# Designing a minibinder for a PepSY domain-containing protein

The target is a PepSY domain-containing protein from Pseudomonadota, possibly one domain of it: MKTLITLLTATALTATPALAQNKAAQKRAEQKAASEALARGEILPIVKVLEIATGIVPGDVLKVKLEREPFGFKYEVKILAKNGRVREVEIDARNGKLLKIEDD

The starting binder is: SDDDDDSEEDLRVLIRFMDRTERQIREAARQGGNDDRVEDIRQFMRLLAAQRKFVAAKIEEDA

Here is the predicted structure of the unmutated complex.
């Protein structure tokens, strides 16, 4: 009786590392899909997105993420504005449309 | 600028970002090499590299 309970507990512990690996694999698959969409011309190049974002918020680009959304892909551009504030410009990757501006 | 030169200017911009991002990776690795921030910066570098390849292919296509 005690031995069977111990085996079930050990099985639960091993499931936790597998869940973490699945999240990392999903992130890699999303990045690969984004790169393929760029190659097919389905999303704007990052340089065009940088021009759009810095035109809205002048400053130094700190980081860009390209994320999958239900509508397609979204670029998130973090910019250190000239006044020292960090702002995030979110842009629809297909058409360059401004989705949102947030303060960090 | 003329449309003919846009791809070459885009390539120069990408190289500048890649140089800066590589410096950021080295700095982050010194501070704590395995956190999520380092992985995010590496993913940004991969995005830049893929887009540099895309721009380089467009230059060759238009040549």
């Amino acid at each position: 009786m005690k031995t069977l309970i111990t085996l079930l507990t050990a099985t639960a512990l091993t499931a936790t590392p597998a869940l973490a690996q699945n999240k990392a694999a999903q992130k890699r698959a999303e990045q690969k899909a984004a790169s393929e969409a760029l190659a097919r011309g389905e999303i704007l190049p990052i340089v065009k997105v940088l021009e759009i974002a810095t035109g809205i918020v002048p400053g130094d680009v700190l980081k860009v993420k390209l994320e999958r959304e239900p509508f397609g892909f979204k670029y998130e551009v973090k910019i250190l504005a000239k006044n020292g504030r960090v702002r995030e410009v979110e842009i629809d990757a297909r058409n360059g449309k401004l989705l949102k501006i947030e303060d960090d | 600028s003329d449309d003919d030169d846009d791809s070459e200017e885009d390539l120069r911009v990408l190289i500048r970002f890649m140089d800066r991002t590589e410096r950021q990776i080295r700095e982050a690795a010194r501070q704590g090499g395995n956190d999520d921030r380092v992985e995010d910066i590496r993913q940004f570098m991969r995005l830049l590299a893929a887009q540099r390849k895309f721009v380089a292919a467009k230059i060759e296509e238009d040549a």

All structures and effects on binding described here are a model's predictions, plausible but not measured.

## The first helix and target V47

What does L14G/Q24K do in the binder's first helix, where L14 rests against target V47 and Q24 grazes target L62? The variant ranks far worse than the starting design, our baseline, and cannot be placed reliably on the target. Glycine removes a hydrophobic side chain and tends to loosen helices, making it the likelier cause, though this step does not separate the replacements.

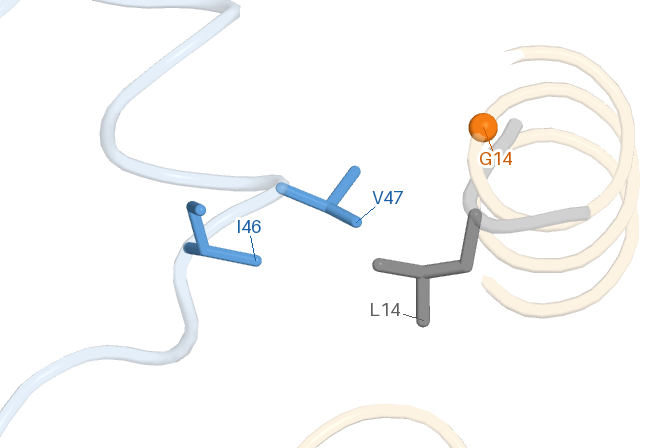
L14G laid onto the earlier pose near target I46 and V47, with the old side chain gray, the new residue orange and target residues blue. Dashes in these pictures mark polar contacts in a single prediction; the discussion ignores those that don't recur across predictions.

How does D10T/K58M fare, given that binder D10 touches target V47 near the like-charged E51, while binder K58 has no steady partner? The predicted effect is negative, and no dependable binding arrangement emerges. Any relief of charge repulsion is apparently outweighed, by either replacement or both.

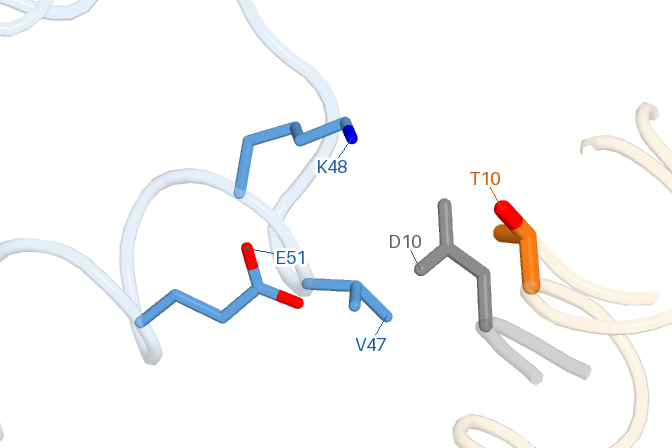
D10T beside target V47, K48 and E51.

## The second helix and the target strand

What follows from I41L/F44I in the second helix, where I41 has no lasting contact and F44 lies against target K63 and V64? This pair ranks better and becomes the baseline. The binder shifts, with L41 brushing target V61 and L62, and I44 meeting target V61, K63 and V64. Broader nonpolar contact along the strand may help, but neither replacement can take the credit from this step alone.

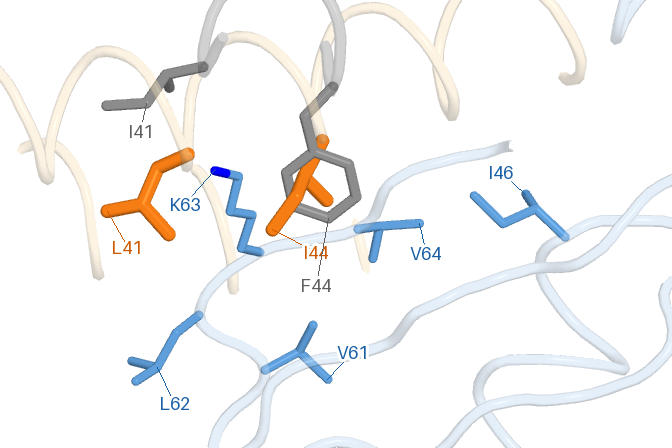
I41L/F44I with target I46, V61, L62, K63 and V64.

What if I44F now restores the ring in place of the isoleucine touching target V61, K63 and V64? The replacement is expected to enhance affinity and is kept. F44 contacts target K63 and V64, and in a shifted pose binder F17 regains target V61, while binder R20 hydrogen-bonds to the target backbone at V61 and L62. The ring seems to seat the binder better. Only I41L now separates the baseline from the start, so that leucine is favorable by itself.

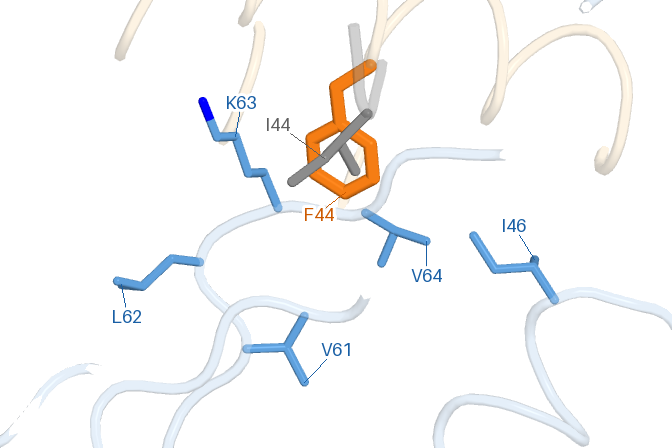
I44F among target I46, V61, L62, K63 and V64.

## The target helices around P45

What does D10T do alone, at the binder's contact with target V47? It ranks far worse. Threonine still touches V47, and binder V13 joins it, while binder F54 loses target P45. These small changes do not explain so large a drop.

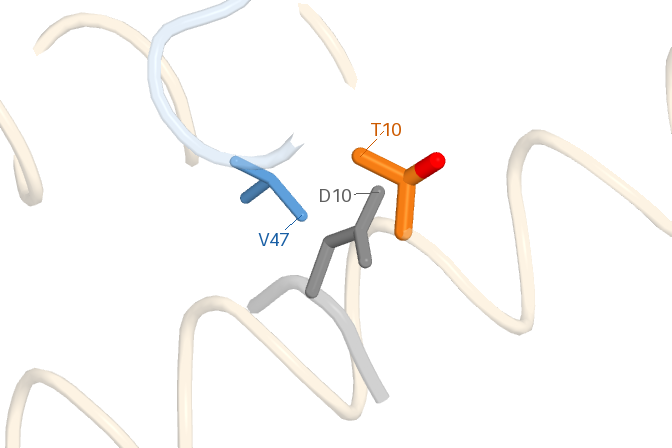
D10T next to target V47.

How about F54V, which replaces the binder ring lying across target L38, A39 and P45? The predicted effect is strongly negative. Valine reaches only A39, and hydrogen bonds disappear between binder Q51 and target Y75 and between binder R20 and the target L62 backbone. In this pose, valine seems too small to cover the patch.

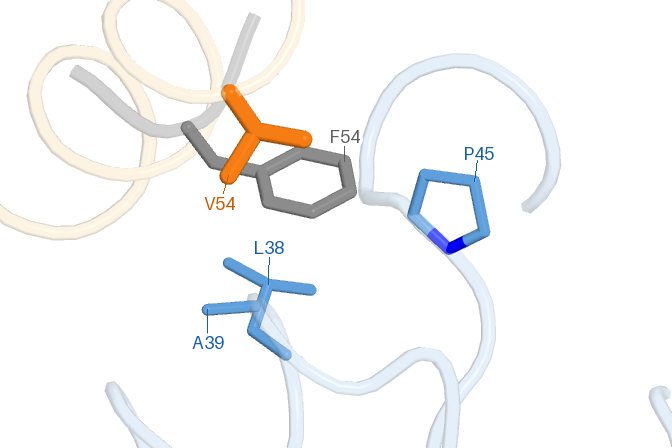
F54V facing target L38, A39 and P45.

What happens when L14G alone removes the binder leucine resting on target V47? Affinity is expected to fall sharply, and the binder has no reliable placement. Glycine is therefore enough to do the damage without Q24K, probably through lost hydrophobic contact, a less stable helix, or both.

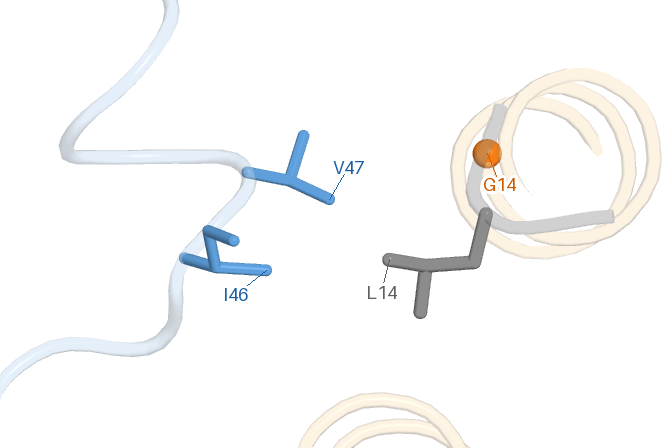
L14G superimposed on the earlier pose, with target I46 and V47.

Does the picture change with D6R/L14G, which removes the same contact with target V47 and reverses the charge of binder D6, a residue without a steady partner? This variant also ranks far worse than the baseline. Its position on the target remains uncertain, so arginine evidently cannot make up for the missing leucine.

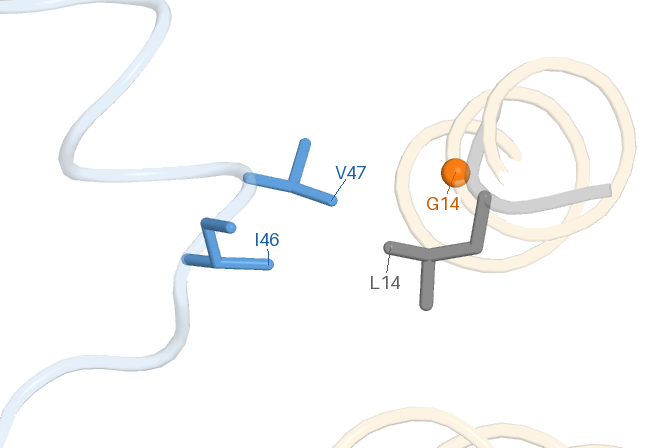
L14G from this pair, laid onto the earlier pose beside target I46 and V47.

What comes of S7L/D10T, where binder S7 has no regular contact and D10 leans on target V47? The pair is expected to reduce affinity greatly. L7 finds no partner and T10 stays on V47, but the binder moves: its F17 leaves target V61, and its R20 loses the backbone bonds to target V61 and L62. The result resembles D10T alone, suggesting that the added leucine offers little.

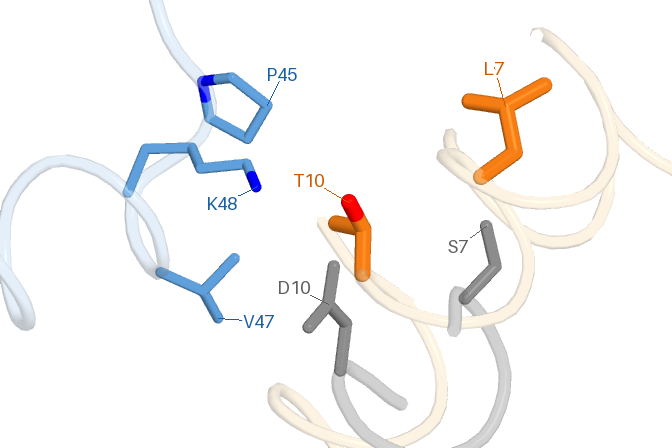
S7L/D10T with target P45, V47 and K48.

Where does V13A/K58M land, when binder V13 only skims target V47 and binder K58 has no stable contact? It ranks worse. A13 settles against V47 in a shifted pose, while M58 stays unengaged. Binder D6 and D10 form salt bridges with target K48, but binder F17 and R20 lose the same strand contacts as in the previous step. The exchange may be unfavorable, though neither replacement is isolated.

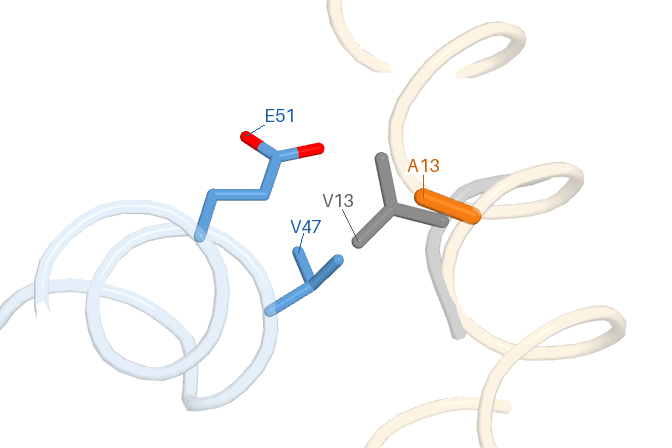
V13A near target V47 and E51, with the old binder laid onto the new pose.

## The second helix and its neighboring contacts

What is the effect of D3E/L47M, pairing an unengaged binder loop residue with the leucine nestled among target I46, V64, K65 and L66? The predicted effect is negative. E3 remains free, M47 keeps only I46 and V64 of those partners, and the pose shifts. Branched leucine probably fills this site better than flexible methionine, although D3E may contribute.

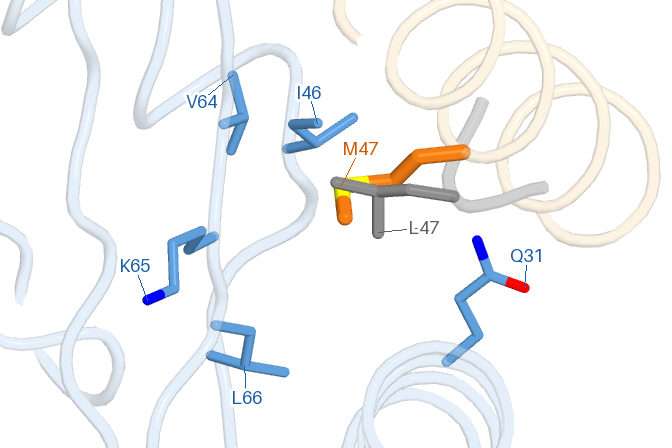
L47M surrounded by target Q31, I46, V64, K65 and L66.

And D10T/F54V, which alters both the binder's aspartate on target V47 and its ring on target L38, A39 and P45? Together they rank better and form the new baseline, although each alone ranks far worse. The binder repositions, bringing T10 onto target P45 and V54 against target S35, L38 and A39. Binder V13 and F17 gain target V47.

The replacements seem to allow a fit that neither reaches separately. Binder R20 again loses its backbone bonds, so that loss alone cannot explain the earlier setbacks.

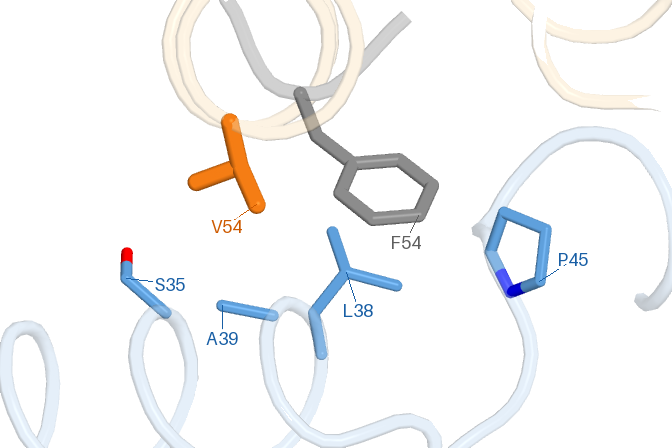
F54V with target S35, L38, A39 and P45.

What does T10S do to the binder threonine now touching target P45? It is expected to reduce affinity greatly, and no trustworthy pose remains. Serine keeps the hydroxyl but lacks the methyl group, which suggests that this arrangement depends on a small nonpolar contact with the proline.

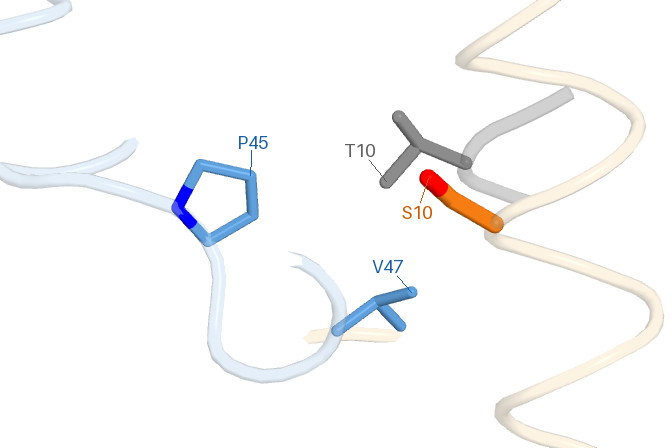
T10S beside target P45 and V47.

## The surface around target L50, V61 and K63

How does the binder respond to D36E/D40N, when its D36 has no steady partner and its D40 forms a salt bridge with target K63? The ranking is about the same, and the baseline stays. E36 remains unengaged, while N40 touches K63 without the charge pairing. That salt bridge appears to add little, perhaps because water competes for the charges.

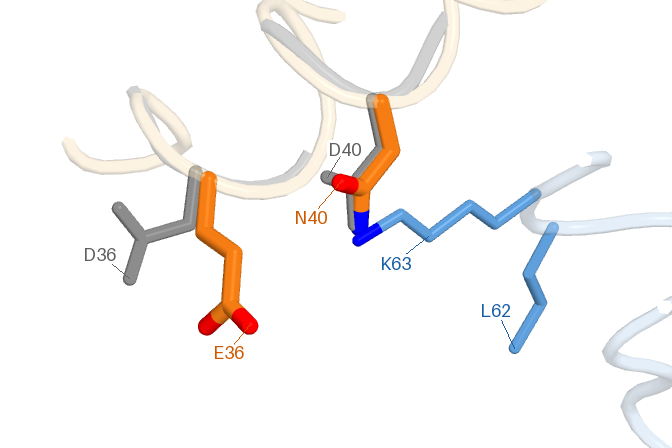
D36E/D40N alongside target L62 and K63.

What about F17W, enlarging the binder ring that sits against target V47 and L50? The predicted effect is positive, and the replacement is carried forward. W17 contacts target L50 and V61, and binder L41 gains target L62. The larger indole plausibly spans the gap between the target's helix and strand better than phenylalanine does in this pose.

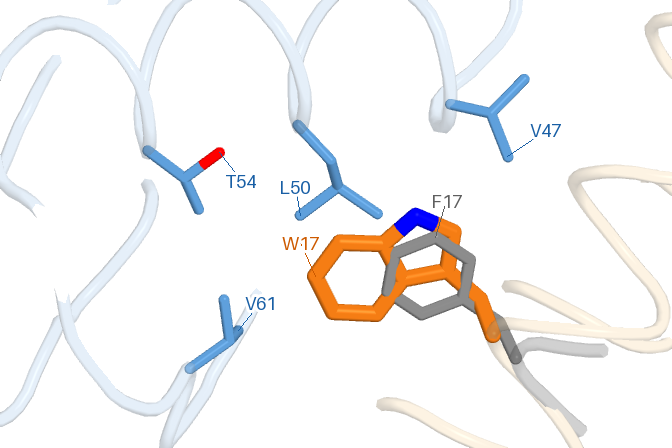
F17W among target V47, L50, T54 and V61.

What results from F44I/A50R, with binder F44 now touching target I46, L50, V61 and V64, and binder A50 just grazing target S35? Predicted affinity is essentially unchanged, so the pair is not adopted. I44 contacts target K63 and V64, and R50 reaches target Q31. Meanwhile binder W17, L41 and L47 lose target V61, L62 and V64, respectively. Arginine's new contact may offset a poorer fit along the strand, consistent with the earlier preference for F44.

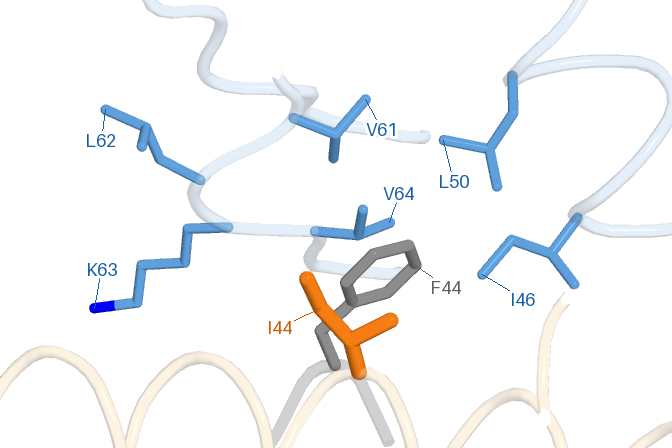
F44I with target I46, L50, V61, L62, K63 and V64.

## The whole interface

The best design carries D10T/F17W/I41L/F54V, ranks far better than the start and has a confidently predicted interface. Its sequence is: SDDDDDSEETLRVLIRWMDRTERQIREAARQGGNDDRVEDLRQFMRLLAAQRKVVAAKIEEDA

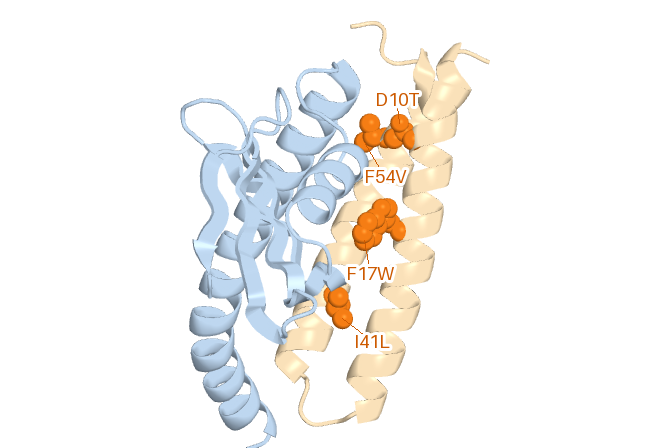
The final complex, with the target pale blue, the binder pale orange and side chains that differ from the start as orange spheres.

The predictions favor a hydrophobic binder face covering target I46, V47 and L50 and the neighboring strand. On the binder's first helix, that means leucine at 14, with V13 beside it, against target V47, and tryptophan at 17 spanning target L50 and V61. On the second, it means leucine at 41, preferably phenylalanine at 44, and probably leucine at 47. Binder Q51, never replaced, supplies modelled hydrogen bonds to target Y75 and the I46 backbone, while the charge at binder position 40 appears dispensable.

Near target P45, L38 and A39, the predictions favor binder T10 and V54 as a pair. They argue against introducing either without the other, against serine at 10 and against glycine at 14.